# Exploring a nanobody interface with a clostridial PqqD family protein

The starting design is a 125-residue nanobody (VHH), and modelling gives it no reliable placement on its target, a PqqD family protein from Clostridia. Every structure here is computed, and each gain, loss or tie in affinity is an estimate rather than a measurement.

Target sequence, possibly a single domain: MKIKDGFYMTEIGSDYVIIAGTPEAKKLFGGMLRLNETGAFLWKKLIDGATEEKLAAALAAEYGVSSEVSAKDTADFLGTIRSAGFVEE

Starting nanobody: DVQLVESGGGLVQPGGSLRLSCAASGRISSNAVMGWFRQAPGKEREFVVAILKHFTFSDAVSLEGRFTISRDNAKNTVYLQINSLRPEDTAVYYCASAENIPLGRARRPESWDYWGQGTLVTVSS

Folding the sequences together gives this model.
């Protein structure tokens, strides 16, 4: 799975912000999406494509949390961005 | 069930700031969406901003960097910081929550499960 084309991440101050950079993407989501640190980490991995298992493993390794905590946090993140339409399988 | 209680509304001068609070009680999951709507006199209820575990999001039209949502999980409370207040910000501000709302439907009041009673913000002209 990966992030659909036309969505760009930029850093504004200490925030990570996603904006639509094409008319097609703006029709899907025309607002401002602000990500926390772990959300931005997962988003960056998804730009090039990843499996849920690889994302959870990467999160656990980067932040030193248990596999159970990372799996749930990853699932919560993916559930949100799938429902919002940011993801292509 | 969930109960939401807003506070912090009042009368303010243009250019001022105000911080609204929404204390939540009952069963709220860590994945719940919490958000703010507002309703100006004679207008429909308008989405302002929402917060989730990894995200905040807002309507681009209502965002000029003046509205900031934050969450205090220890107090089970969500805040709306409103800066550079303008007379057109005069409205009743409502806190809302939903357990499983698609972000594309967050602008729709009917997609939200629980609502507070609202708190009035009046910006003098």

Numbering runs sequentially along each chain and follows no antibody scheme. All changes are in the nanobody, and each design is built on and compared with the baseline, the best design so far.

## 1. Ser30 to Gly and Thr56 to Pro

Changing Ser30 to Gly in CDR1 and Thr56 to Pro in CDR2 is expected to reduce affinity. Glycine loosens a backbone, while proline stiffens it and removes a hydrogen-bond donor. Neither design has a dependable pose, so contacts cannot explain the loss. The starting design remains the baseline.

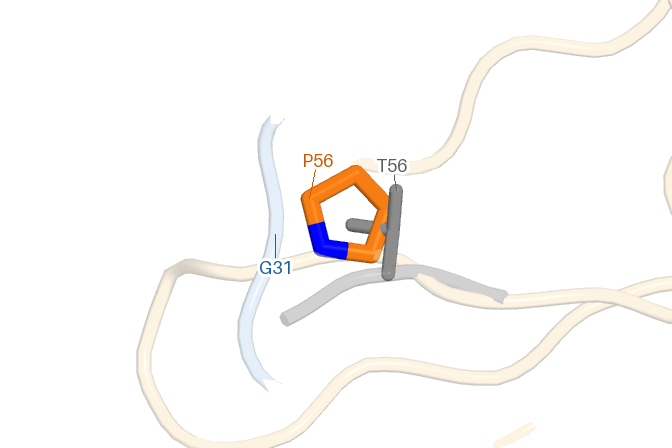
Thr56 to Pro near target Gly31, with the old binder laid onto the new pose; close-ups show old side chains in gray, new ones in orange and target residues in blue. The close-ups each come from a single predicted structure, whose polar contacts are dashed; a bond that most other predictions lack is treated as absent in the text.

## 2. Phe55 to Met

Phe55 to Met, in CDR2, is expected to leave affinity about the same. A flexible hydrophobic chain replaces a ring, but placement stays uncertain, so the tie says little about this position. Phe55 stays.

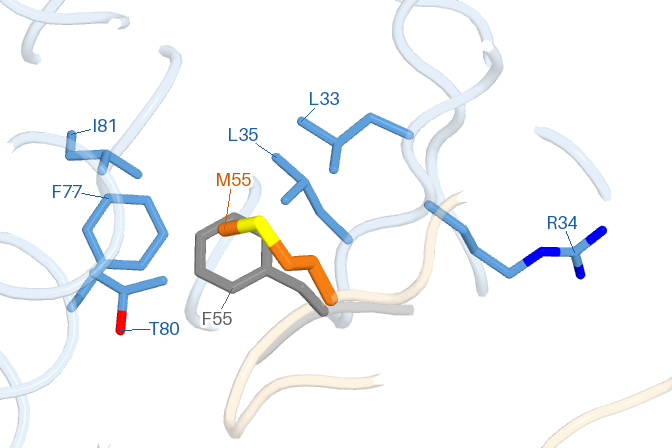
Phe55 to Met with target Leu33, Leu35, Phe77 and Ile81.

## 3. His54 to Phe

With His54 to Phe in CDR2, the design is expected to be a stronger binder. A credible pose now emerges. Phe54 forms a backbone-to-backbone hydrogen bond with target Asn36 and rests against target Thr38, Gly39, Asp73 and Phe77, all in helices. A nonpolar ring probably suits the surface around Gly39 and Phe77 better than polar histidine does. This becomes the baseline.

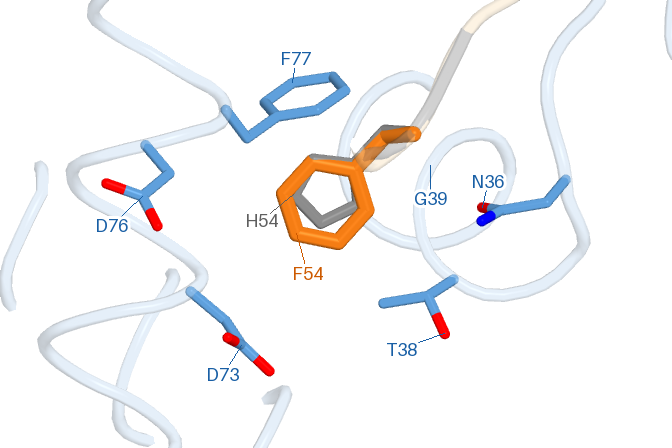
His54 to Phe among target Asn36, Thr38, Gly39, Asp73 and Phe77.

## 4. Asn31 to Tyr and Leu52 to Phe

Together, Asn31 to Tyr in CDR1 and Leu52 to Phe in CDR2 are expected to have little effect on affinity. Tyr31 gives up asparagine's contact with target Asp76, while Phe52 leans on target Thr80, which leucine only grazed. Nanobody Ala60 gains target Met32, but Phe55 loses target Phe77 and Ile81. Gains and losses may cancel, and neither change is kept.

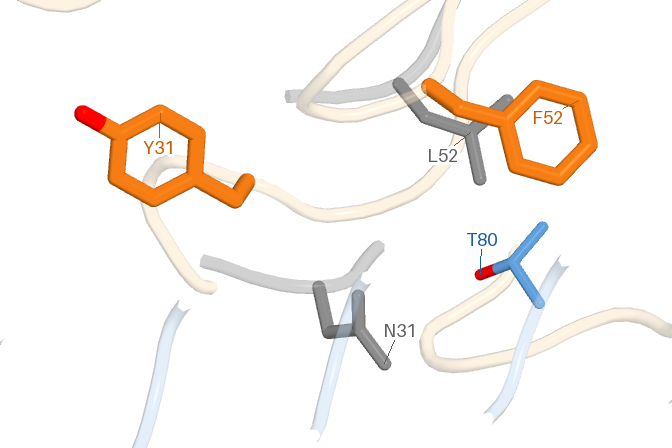
Asn31 to Tyr and Leu52 to Phe with target Thr80, the old binder laid onto the new pose.

## 5. Phe54 to Ser and Phe55 to Gln

Phe54 to Ser with Phe55 to Gln is expected to reduce affinity sharply. In the baseline, Phe54 covers target Gly39 and Phe77, and Phe55 nestles among target Leu33, Leu35, Phe77, Thr80 and Ile81. With both rings replaced, no reliable pose remains. Polar side chains seem poorly matched to this largely hydrophobic patch, though their separate effects are unknown here. Both rings stay.

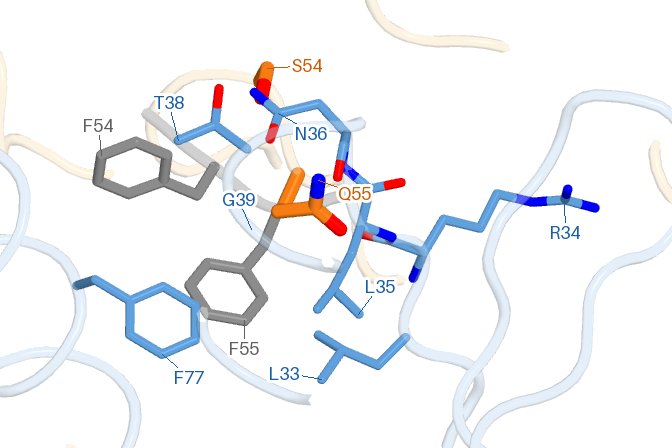
Phe54 to Ser and Phe55 to Gln near target Leu33, Leu35 and Phe77, the variant laid onto the earlier design's pose.

## 6. Ser58 to Gly

For Ser58 to Gly in CDR2, affinity is expected to hold steady. Both residues hydrogen-bond to the backbone of target Met32, in a strand. That bond uses only main-chain atoms, which likely makes the hydroxyl dispensable. The baseline stands.

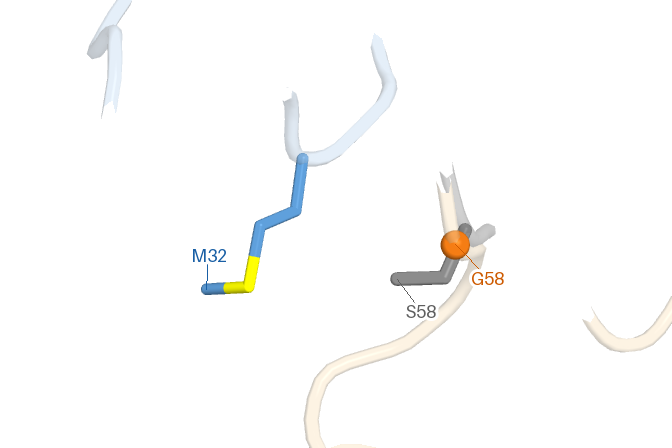
Ser58 to Gly beside target Met32.

## 7. Phe54 to Gln

Phe54 to Gln is expected to give a much weaker binder. The pose becomes uncertain, leaving no dependable counterpart to the ring's packing against target Thr38, Gly39, Asp73 and Phe77. Glutamine could in principle make the same backbone bond to target Asn36, so the missing nonpolar ring is the likelier cause. Phe54 is retained.

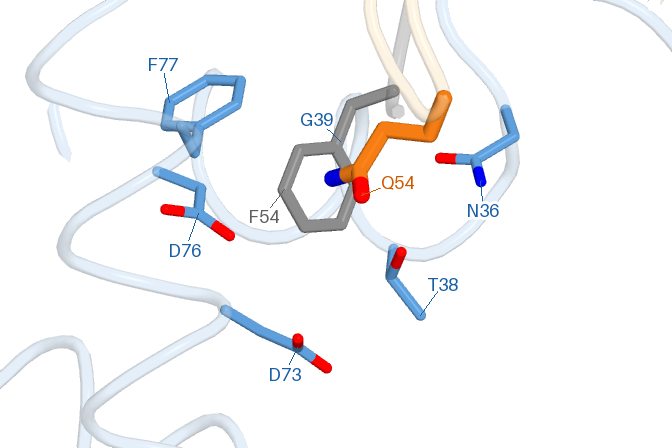
Phe54 to Gln with target Asn36, Thr38, Gly39, Asp73 and Phe77.

## 8. Ser58 to Thr

Ser58 to Thr is expected to be neutral for affinity. The backbone bond to target Met32 persists. Glycine, serine and threonine perform alike, suggesting that this position contributes mainly through its main chain. Ser58 stays.

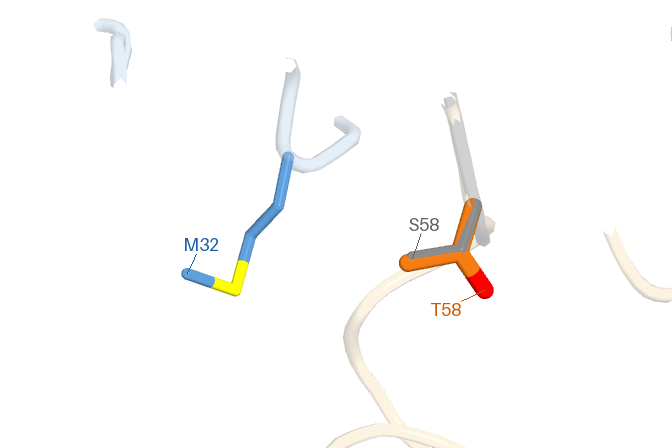
Ser58 to Thr beside target Met32.

## 9. Ile28 to Thr and Ala106 to Met

Pairing Ile28 to Thr in CDR1 with Ala106 to Met in CDR3 is expected to enhance affinity. Neither position touches the target consistently, before or after. Nanobody Leu103 does gain contact with target Leu33, so CDR3 may settle differently, but the contacts offer no direct explanation and neither change can be credited alone. Both enter the baseline.

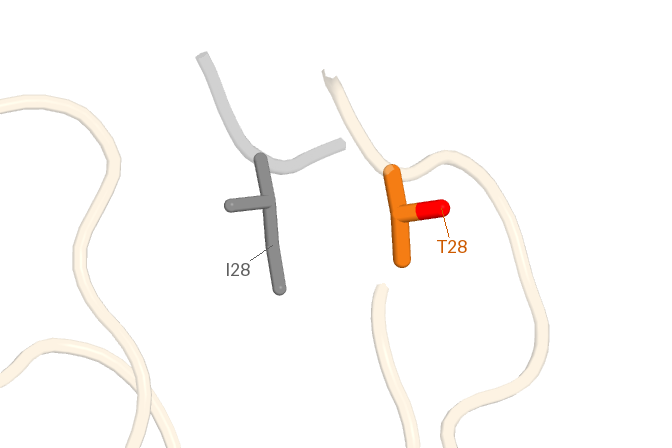
Ile28 to Thr, with no target residue close enough to draw.

## 10. Phe54 to Trp

The design carrying Phe54 to Trp is expected to be a weaker binder. Trp54 keeps the backbone bond to target Asn36 and still meets target Thr38, Asp73 and Phe77, but no longer packs against Asn36 or Gly39. Nanobody Lys53 loses its hydrogen bond to target Asn36 and Phe55 loses target Phe77, although Leu103 gains target Phe29. The larger ring appears to fit less snugly and disturb its neighbours. Phe54 stays.

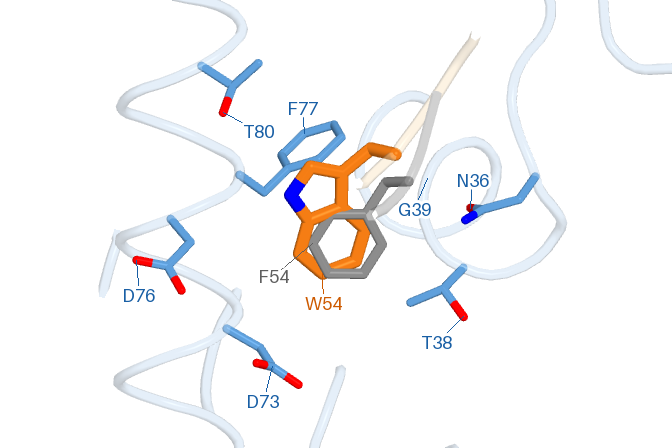
Phe54 to Trp among target Asn36, Thr38, Gly39, Asp73 and Phe77.

## 11. Leu103 to Phe

Leu103 to Phe, in CDR3, is expected to enhance affinity. Phenylalanine preserves leucine's contacts with target Leu33, Thr80 and Ala84 and also reaches target Phe86, in a loop. The broader ring probably covers more of this hydrophobic surface. Phe103 joins the baseline.

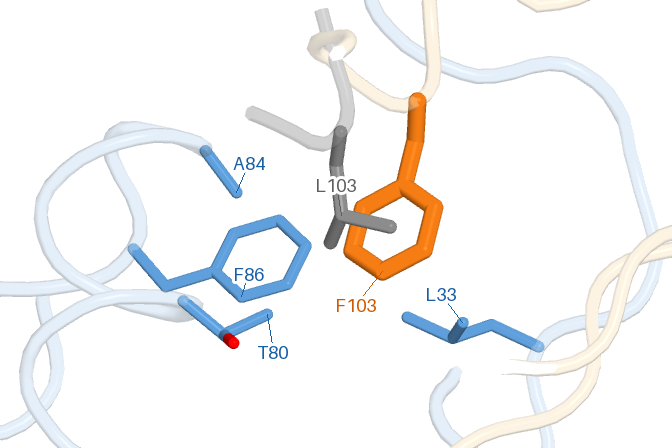
Leu103 to Phe with target Leu33, Thr80, Ala84 and Phe86.

## 12. Phe55 to Leu

Phe55 to Leu is expected to reduce affinity greatly. The ring spans target Leu33 and Leu35 on the strand and Phe77, Thr80 and Ile81 on the helix, whereas leucine holds only Leu35. Neighbouring Phe54 also trades target Gly39 for Asn36. Hydrophobicity alone seems insufficient without the reach to bridge strand and helix. The baseline is unchanged.

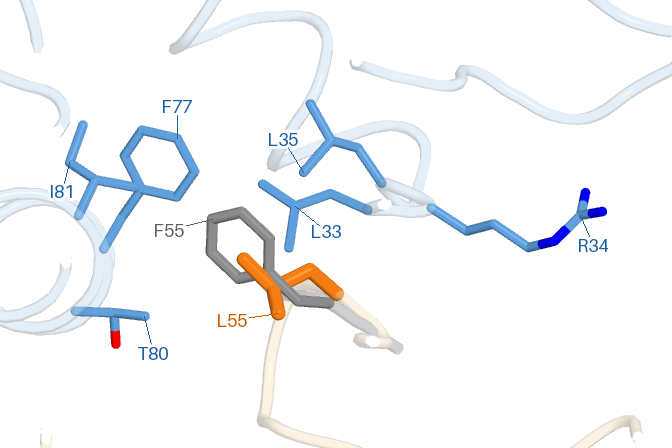
Phe55 to Leu with target Leu33, Leu35, Phe77, Thr80 and Ile81.

## 13. Phe57 to Leu and Arg107 to Leu

A weaker binder is expected from Phe57 to Leu in CDR2 combined with Arg107 to Leu in CDR3. Leu57 keeps target Leu33 but exchanges target Gly31 for Phe29. Arg107 donates a hydrogen bond to the backbone of target Gly30, which a leucine side chain cannot do, and Leu107 makes no lasting contact. Either change could account for the decline, and neither is kept.

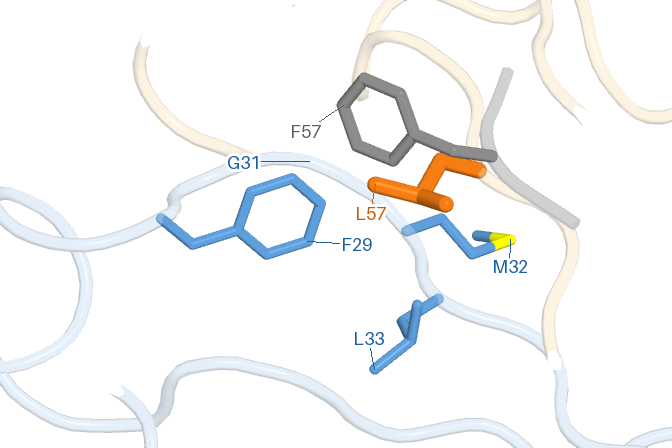
Phe57 to Leu near target Phe29, Gly31, Met32 and Leu33.

## 14. Phe55 to Gly

With Phe55 to Gly, the design is expected to be a far weaker binder. The ring's packing between strand and helix disappears, and glycine only brushes target Arg34, Leu35 and Asn36. Nanobody Phe57 also loses target Leu33. A new contact between nanobody Pro102 and target Ser83 apparently cannot compensate for the vacated site. Phe55 remains.

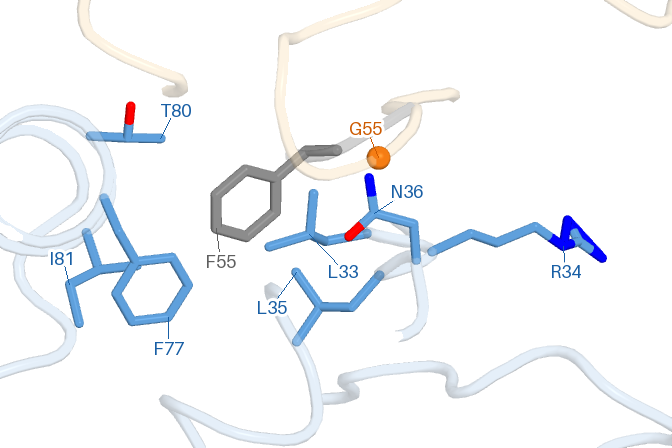
Phe55 to Gly with target Leu33, Arg34, Leu35, Asn36 and Phe77.

## 15. Phe103 to Met

Phe103 to Met is expected to reduce affinity substantially. Methionine retains target Ala84 and Phe86 and picks up Phe29, but releases Leu33 and Thr80. Both leucine and phenylalanine touch those two residues, which suggests that where the side chain lies matters as much as its hydrophobicity. Phe103 is retained.

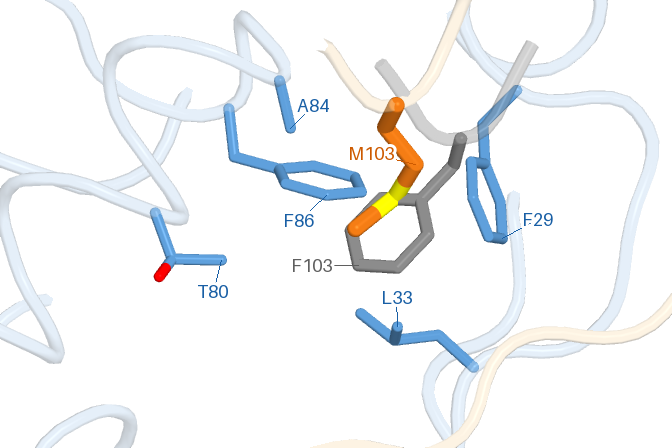
Phe103 to Met among target Phe29, Leu33, Thr80, Ala84 and Phe86.

## 16. Phe55 to Met and Thr56 to Ser

Combining Phe55 to Met with Thr56 to Ser is expected to reduce affinity. Met55 keeps most of the ring's partners but misses target Ile81, and Ser56 preserves the backbone bond to target Arg34. Elsewhere, Phe54 loses target Gly39, Phe57 loses target Leu33, and Arg107 loses its bond to target Gly30. The interface seems to loosen, but blame cannot be assigned: Met55 alone was neutral in design 2, albeit without a reliable pose. Neither change is adopted.

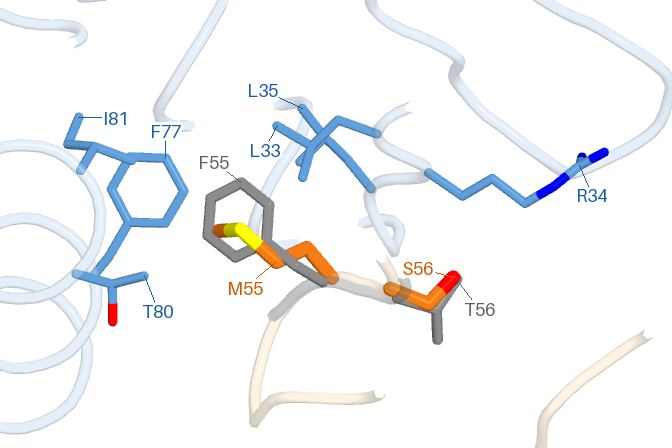
Phe55 to Met and Thr56 to Ser near target Leu33, Arg34, Leu35, Phe77 and Ile81.

## What this target wants

The best overall is design 11, carrying Ile28 to Thr, His54 to Phe, Leu103 to Phe and Ala106 to Met. It is expected to be a much stronger binder than the start, with moderate confidence in the modelled interface.

Final nanobody: DVQLVESGGGLVQPGGSLRLSCAASGRTSSNAVMGWFRQAPGKEREFVVAILKFFTFSDAVSLEGRFTISRDNAKNTVYLQINSLRPEDTAVYYCASAENIPFGRMRRPESWDYWGQGTLVTVSS

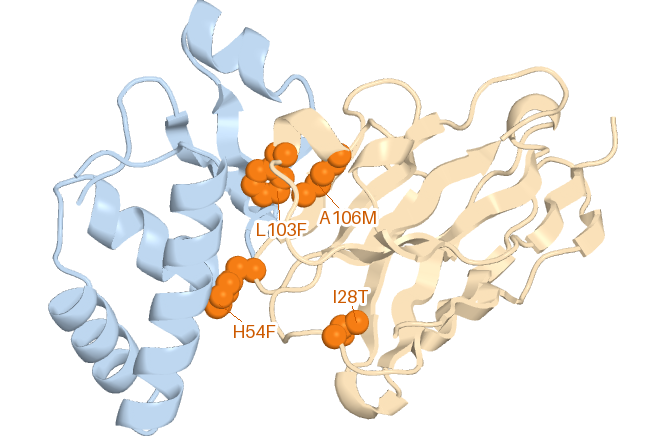
The whole final complex, with the target in pale blue, the binder in pale orange and side chains that differ from the start as orange spheres.

The predictions favor three phenylalanines on the nanobody: Phe54 against target Gly39 and Phe77, Phe55 bridging the target's Leu33 and Leu35 to Phe77, Thr80 and Ile81, and Phe103 covering target Leu33, Thr80, Ala84 and Phe86.

Beside these rings, the main chain at nanobody positions 54, 56 and 58 pairs with target Asn36, Arg34 and Met32, and position 58 accepts any of the small residues tried. Nanobody Lys53 forms salt bridges with target Asp73 and Asp76, Glu64 forms one with target Arg34, and Ser30 hydrogen-bonds to target Lys72 and Asp76, though none of these three was tested alone. The predictions also favor keeping Phe57 with Arg107, and Thr28 with Met106, each judged only as a pair.

They disfavor polar residues or bulky tryptophan at position 54, leucine or glycine at 55, and methionine at 103. The best-modelled interface has rings sized to the target's hydrophobic patch, bordered by backbone hydrogen bonds and complementary charges.